# Side-chain swaps in a nanobody against a Spo0A C-terminal domain

The binder covers a surface of helices and adjoining loops, mostly toward the end of the target chain. The target is a bacterial sporulation initiation factor Spo0A C-terminal domain-containing protein, and the sequence may represent a single domain.

Target: METWHDGEKLLSDIYDLLYRLGLTANYTGFFRISYAIFLSVENPQRLALVTKWLYPEVAKHYGTTWQAVERNIRAAVTLIWNHRSPLLPELFGVPLPPKPRNAQFLAVVAGYFSLSPVA

Starting nanobody: QVQLVESGGGLVQAGGSLRLSCAASGSVSRINNVGWYRQAPGKQRELVAVINKIGRTKYADSVEGRSTISSDNAKNTVYLQLSSLKPEDTAVYYCNAGVLVLSGDRVFADYWGQGTQVTVSS

Structure prediction before any mutation:
């Protein structure tokens, strides 16, 4: 994957998507979920077991625990789902499915920025 | 469920052009990306081009500069325009869609069309 050599561009696009989904930078978990998505676009294998391959990396970056990262992401997904942005059907299809688990949410959003279909 | 139907294949002279079409039906709102793959006799299936939901594209080196993938969302159809065709482009061309399923442990599933033959004569 060489199309995302500018990490600032990808992060900026992720921030913009999350704002449109109803999160703001005032939410403590905003930057943590953004970085989780970034890492998932960079290496989708991190989504195979998020508590082993993804959350510890995010936790290390922000000086926290992987359990705190999991809670931040779960809360963010709940906030997004309750906000019901018109963008949700574009990401998750019509009819809108039930609120996804963290790993499912991350996979869908990472897939939005990716060119490789991954399970 | 998503169904994919390819069309536009055929016999063409070297140097010529073809436009392949992949018409999608069913749960089309859940399509994340559409790709064209090809398989020549005795060879492995290889990516030709892919387009995702936000319009980003990627091309195999072998067709870069000679191909364009595009979508017409009103018709739920993805096109692959091939030009400057070579005998080496002879293959069965398959449409693939990565579709959101969110079932059990799976997030995306691949759906494949039946393929359309492209034959480039010298």
């Amino acid at each position: 994957m060489e199309t995302w050599h500018d990490g600032e561009k990808l992060l900026s696009d992720i921030y913009d998507l999350l704002y449109r989904l109803g999160l703001t930078a005032n939410y403590t978990g905003f930057f943590r979920i953004s970085y989780a998505i970034f890492l998932s676009v960079e290496n989708p294998q991190r989504l195979a077991l998020v508590t082993k391959w993804l959350y510890p990396e995010v936790a290390k970056h922000y000086g926290t625990t992987w359990q705190a990262v999991e809670r931040n992401i779960r809360a963010a997904v709940t906030l997004i789902w309750n906000h019901r942005s018109p963008l949700l059907p574009e990401l998750f299809g019509v009819p809108l499915p039930p609120k996804p688990r963290n790993a499912q949410f991350l996979a869908v959003v990472a897939g939005y920025f990716s060119l490789s279909p991954v399970a | 469920q998503v169904q994919l139907v390819e069309s536009g294949g055929g016999l063409v002279q070297a140097g010529g052009s073809l436009r392949l079409s992949c018409a999608a039906s069913g749960s089309v709102s859940r399509i994340n990306n559409v790709g064209w793959y090809r398989q020549a006799p005795g060879k492995q299936r290889e990516l030709v081009a892919v387009i995702n939901k936000i319009g980003r594209t990627k091309y195999a080196d072998s067709v870069e500069g000679r191909s364009t993938i595009s979508s017409d969302n009103a018709k739920n159809t993805v096109y692959l325009q091939l030009s400057s065709l070579k005998p080496e482009d002879t293959a069965v061309y398959y449409c693939n869609a990565g579709v959101l399923v969110l079932s059990g442990d799976r997030v995306f599933a691949d759906y494949w069309g039946q393929g359309t033959q492209v034959t480039v004569s010298s």

Every structure and outcome here is computed, not measured. Numbering is sequential along each chain, not by an antibody scheme. All swaps are in the binder, and each design is compared with the template, the best sequence so far.

## Design 1

Arg30→Ser with Gly104→Ser is inferior to the starting template by the score. In CDR1, Arg30 hydrogen-bonds to the backbone of target Phe92 and Pro95, probably beyond serine's reach. In CDR3, the Gly104 backbone bonds to target Arg101. Neither serine holds a lasting contact.

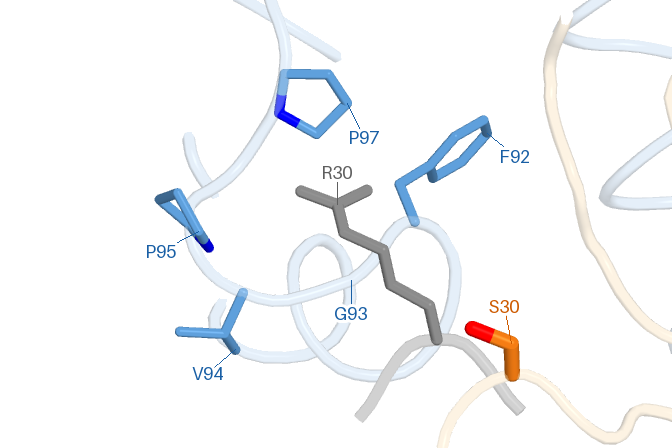
Arg30→Ser near target Phe92 and Pro95, with the old side chain gray, the new orange and target residues blue. The close-ups each come from a single predicted structure, whose polar contacts are dashed; the discussion ignores those that don't recur across predictions.

## Design 2

Ser29→Leu and Val107→Pro also give an inferior score. Leucine has no hydroxyl and loses the bond to the target's Val94 backbone. Pro107 retains target Ala107 but releases Gln104, while binder Leu102 leaves target Pro97 and Gln104. Proline may distort CDR3.

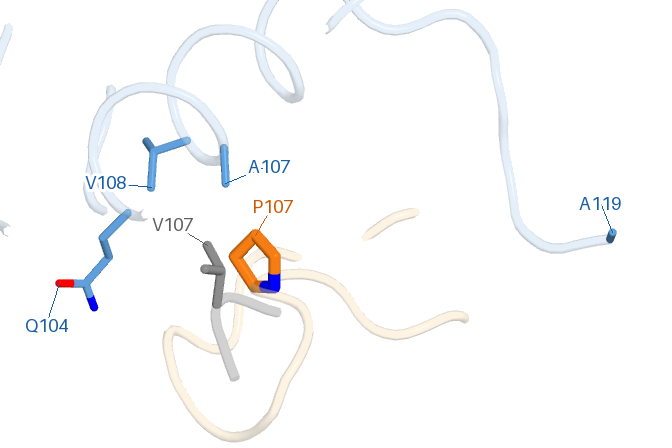
Val107→Pro beside target Gln104 and Ala107.

## Design 3

Ser29→Leu with Asn33→Leu scores about level, and the template stays. The bond to target Val94 again disappears, while position 33 moves from target Pro117 to Leu115. This hydrophobic pairing may offset the loss.

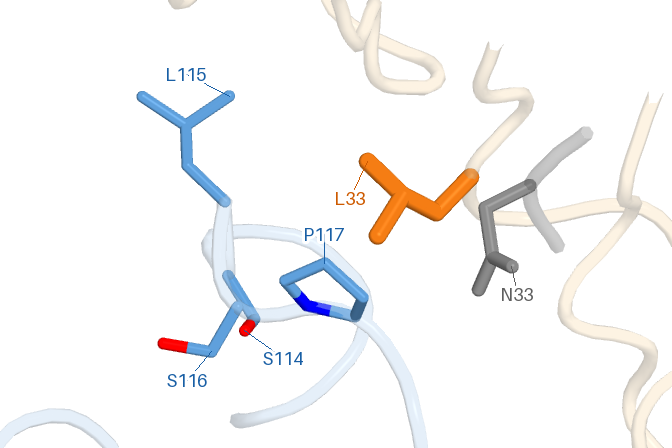
Asn33→Leu near target Leu115 and Pro117.

## Design 4

Combining Asn33→Ser and Arg56→Lys is inferior by the score. Ser33 no longer reaches target Pro117. In CDR2, Arg56 lies against target Trp4 and Leu115 and bonds to the Phe113 backbone; lysine keeps only Leu115. Positive charge alone seems not to replace arginine's flat guanidinium group.

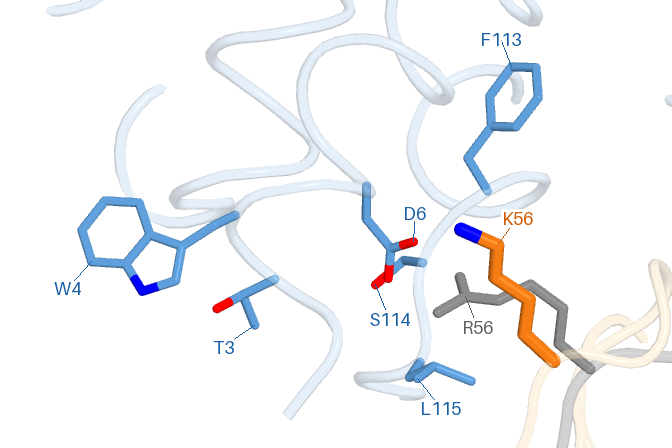
Arg56→Lys near target Trp4, Phe113 and Leu115.

## Design 5

Val50→Leu, Arg56→Thr and Asn96→Tyr together score as inferior. Leu50 preserves contact with target Leu115, and Tyr96 gains target Pro117 and a bond to the Val118 backbone. The short Thr56, however, gives up target Trp4 and Phe113, which may outweigh those gains.

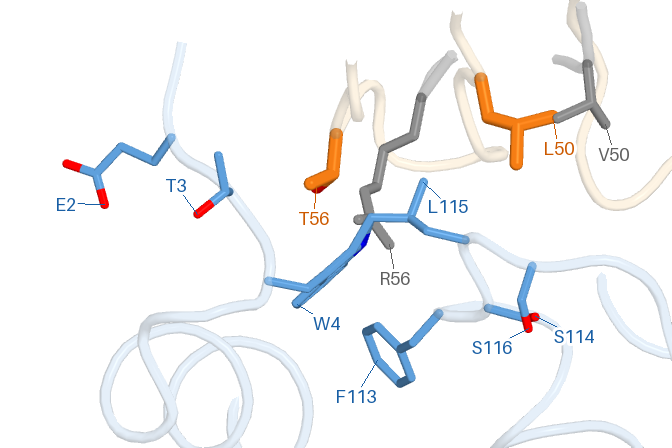
Arg56→Thr and Val50→Leu near target Trp4 and Leu115.

## Design 6

With Arg56→Glu and Asp110→Met, the score is far inferior. The binder cannot be placed reliably, so new contacts are unknown. Asp110 has no persistent target partner, which points tentatively to the charge reversal at 56, beside target Trp4.

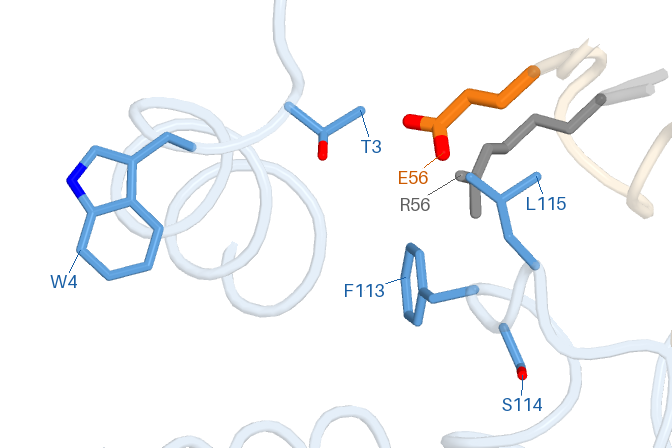
Arg56→Glu near target Trp4, Phe113 and Leu115.

## Design 7

Asn33→Gln with Gly98→Lys is superior by the score and becomes the template. Gln33 trades target Pro117 for a bond to the Ser116 backbone, and Lys98 reaches Ser116 where glycine offered nothing. Framework Tyr37 and Leu47 engage target Val118 and Pro117, respectively. The longer side chains appear to secure the target's tail.

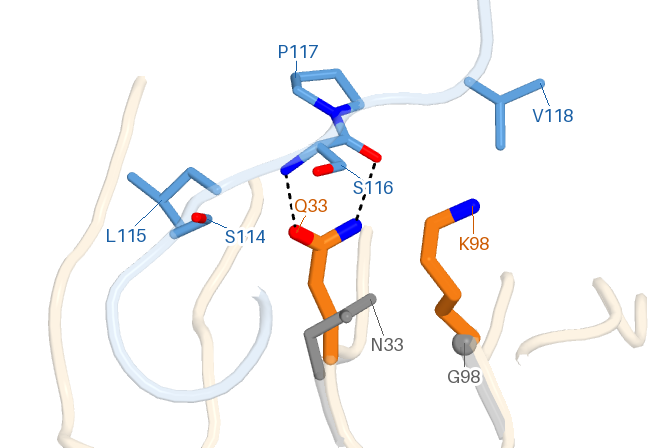
Asn33→Gln and Gly98→Lys near target Ser116 and Pro117.

## Design 8

Val50→Gly and Lys53→Asn yield a far inferior score. Asn53 maintains the bond to the target's Glu90 backbone, but Gly50 only grazes target Leu115, and binder Asn52 loses its bond to target Ser114. Removing valine may leave a gap.

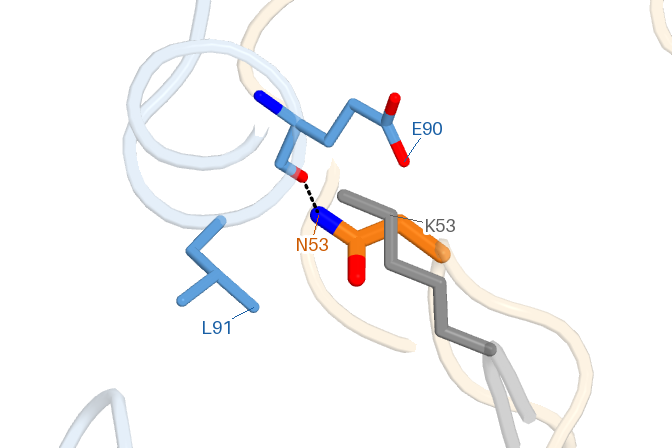
Lys53→Asn beside target Glu90 and Leu91.

## Design 9

The pair Ser29→Phe and Asp105→Ser is far inferior by the score. Ser29 rests against target Gly93 and bonds to the Val94 backbone, whereas phenylalanine merely brushes Gly93. Ser105 drops a faint contact with target Arg101, and perhaps a useful charge attraction.

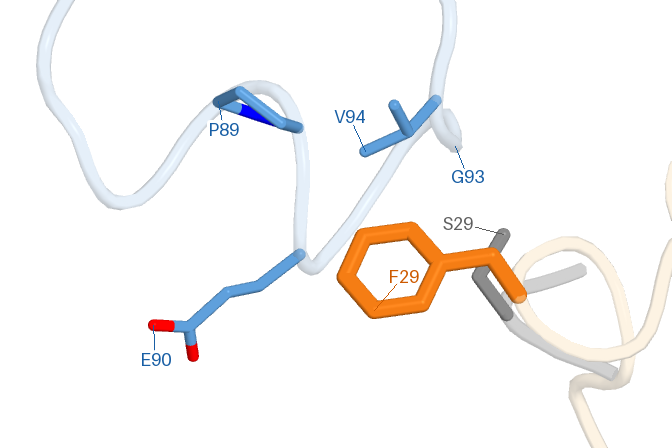
Ser29→Phe near target Gly93 and Val94.

## Design 10

Arg56→Tyr with Leu100→Val earns a superior score and is carried forward. Tyr56 forgoes the bond to target Phe113 but spreads over Glu2, Trp4 and Leu115, suggesting that this patch suits a broad, flat group. Val100 keeps target Val108 and releases Phe92, which binder Leu102 takes up.

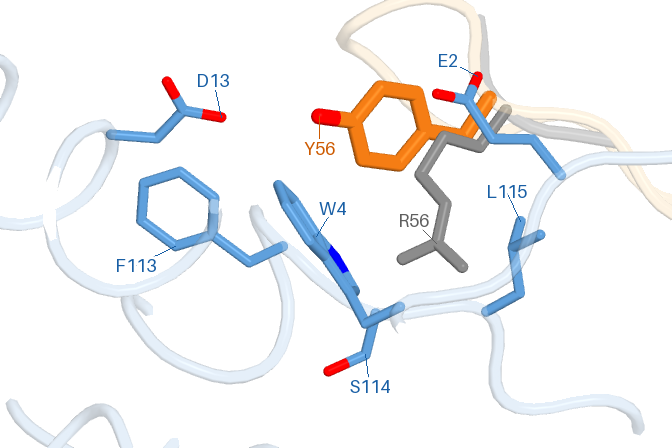
Arg56→Tyr near target Glu2, Trp4 and Leu115.

## Design 11

Ser29→Asn with Tyr59→Gln proves far inferior by the score. Though polar, Asn29 touches target Val94 without bonding to its backbone. Neither residue at 59 holds the target. Binder Gln33 and Tyr37 also lose their bonds to the target's tail, which the local changes do not explain.

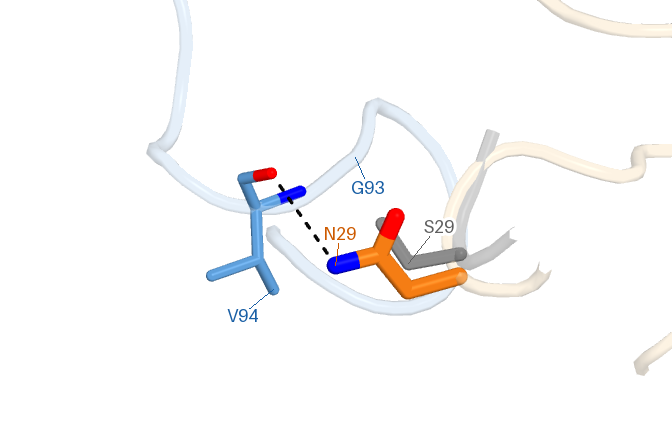
Ser29→Asn beside target Gly93 and Val94.

## Design 12

For Thr57→His and Leu102→Asn, the score is far inferior. Position 57 is marginal before and after. Leu102 nestles among target Phe92, Pro97 and Gln104; the polar asparagine holds none of them, and the binder shifts. Leucine likely serves as a hydrophobic anchor.

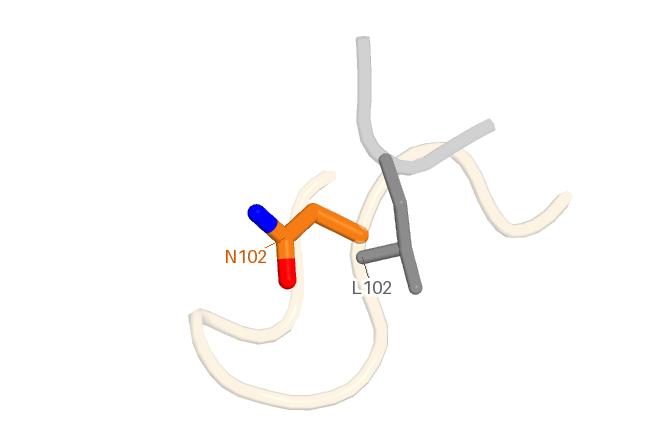
Leu102→Asn, with the old binder overlaid on the new pose and no target residue near enough to draw.

## Design 13

Asn52→Leu and Ile54→Arg make a design far inferior by the score, and no dependable binding mode emerges. Leucine's side chain cannot reproduce Asn52's bonds to the backbone of target Tyr112 and Ser114. Arginine introduces charge where Ile54 meets target Tyr112 and Phe113. Either could be responsible.

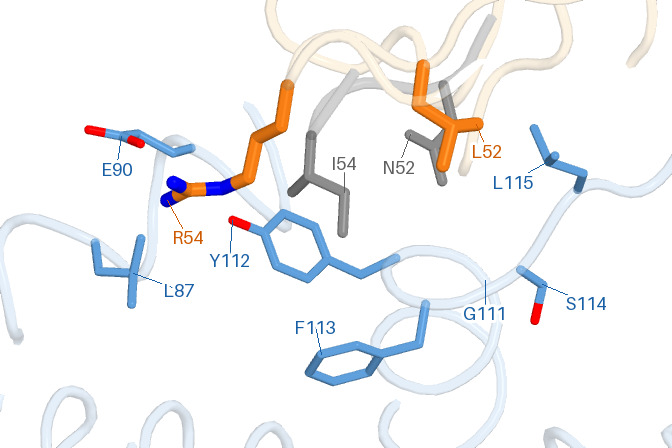
Asn52→Leu and Ile54→Arg, overlaid on the earlier pose, near target Tyr112, Phe113 and Ser114.

## Design 14

Arg30→Tyr, Gln33→Leu and Ile54→Leu are together superior by the score and form the new template. Tyr30 lies along target Phe92 through Pro95, bonding to the backbone of Val94 and Pro95. Leu33 exchanges target Ser116 for Leu115, and Leu54 exchanges target Phe113 for Leu91 while keeping Tyr112. Greater nonpolar coverage plausibly helps, though no swap is isolated.

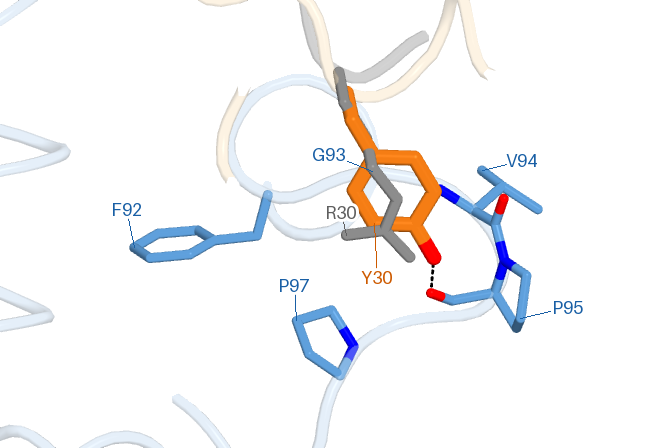
Arg30→Tyr alongside target Phe92, Gly93, Val94 and Pro95.

## Design 15

Asn32→Asp with Ser103→Arg scores as far inferior, and the predicted placement is uncertain. Asn32 touches target Tyr112 and bonds to the Val108 backbone; aspartate cannot donate a hydrogen bond to a carbonyl. Ser103 only skims target Gln104, but a bulky arginine there may also interfere.

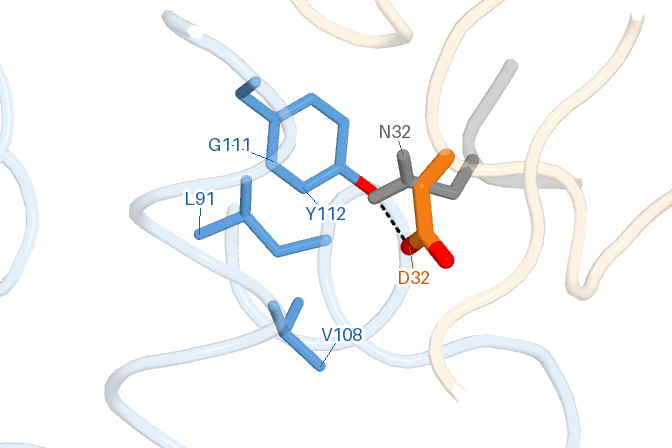
Asn32→Asp near target Val108 and Tyr112.

## Design 16

Tyr30→Phe, Asn96→Tyr and Asp110→Val produce a far inferior score. Phe30 stays against target Phe92 through Val94 but loses both backbone bonds, consistent with a role for the tyrosine hydroxyl. Tyr96 and Val110 reach target Pro117 and Ala119, yet may crowd binder Tyr37, which leaves target Val118.

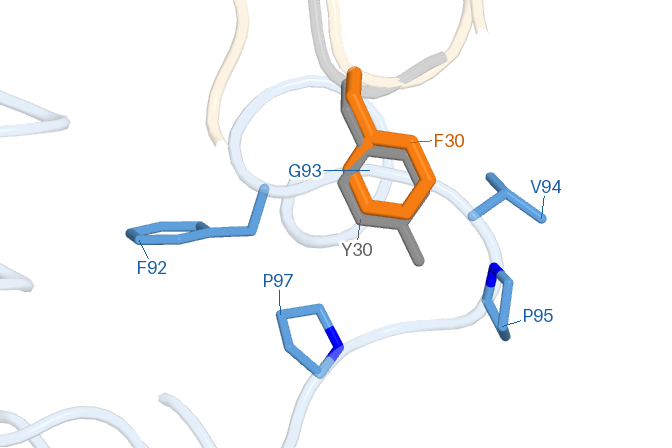
Tyr30→Phe near target Phe92, Val94 and Pro95.

## Design 17

Ile31→Trp with Leu54→Lys is far inferior by the score. Trp31 loses isoleucine's faint contact with target Tyr112, while Lys54 keeps Tyr112 but leaves Leu91. The binder shifts and its Ser29 detaches, despite a new salt bridge from its Lys58 to target Glu2. Charge at 54 may again suit this hydrophobic patch poorly.

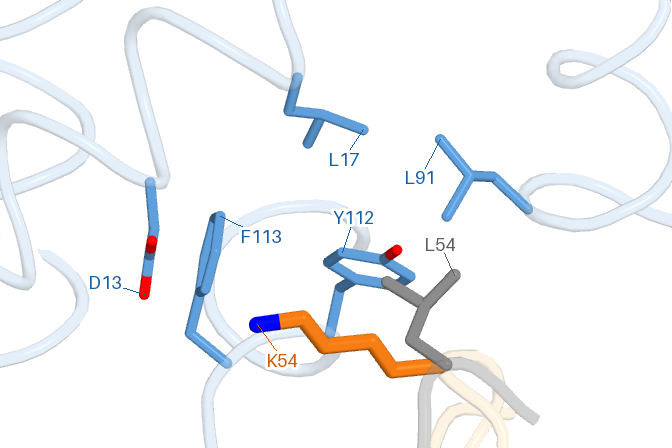
Leu54→Lys near target Leu91 and Tyr112.

## What this target wants from a binder

The best sequence is design 14, far superior to the start by the score and with a confidently predicted interface. It carries Arg30→Tyr, Asn33→Leu, Ile54→Leu, Arg56→Tyr, Gly98→Lys and Leu100→Val.

Final nanobody: QVQLVESGGGLVQAGGSLRLSCAASGSVSYINLVGWYRQAPGKQRELVAVINKLGYTKYADSVEGRSTISSDNAKNTVYLQLSSLKPEDTAVYYCNAKVVVLSGDRVFADYWGQGTQVTVSS

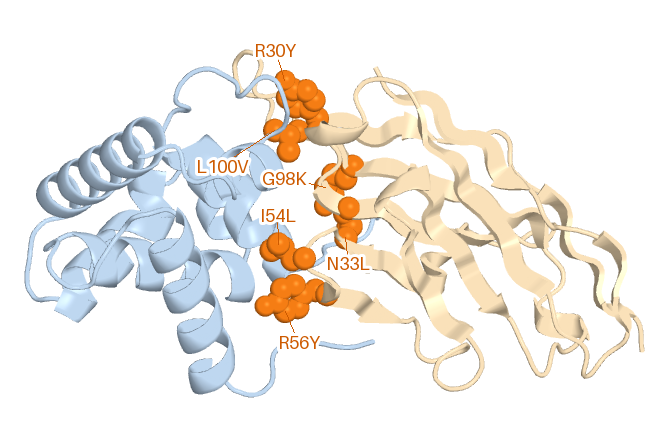
The final complex, with the target pale blue, the binder pale orange and side chains that differ from the start as orange spheres.

The predictions favor hydrophobic coverage combined with hydrogen bonds to exposed target backbone. The target's Phe92–Pro95 stretch suits a small hydroxyl at binder position 29 and a hydrogen-bonding aromatic at 30. Binder Asn32 and Asn52 supply neutral amides for the backbone of target Val108 and Tyr112. Binder Tyr56 covers target Trp4, Phe113 and Leu115 and, in the final model, bonds to Asp13.

Aliphatic side chains are favored at binder position 33 against target Leu115, at 54 against Leu91 and Tyr112, at 100 against Val108, and at 102 against Pro97. The target's tail is held by binder Lys98 and framework residues, including Tyr37 and Leu47.

Because the swaps come in groups, the cautions are inferences. The predictions argue against replacing binder Ser29 or Asn52, dropping the hydroxyl at 30, and placing charge at 32 or 54. They also disfavor glycine at 50, a short or acidic residue at 56, tyrosine at 96, a polar residue at 102 and proline at 107.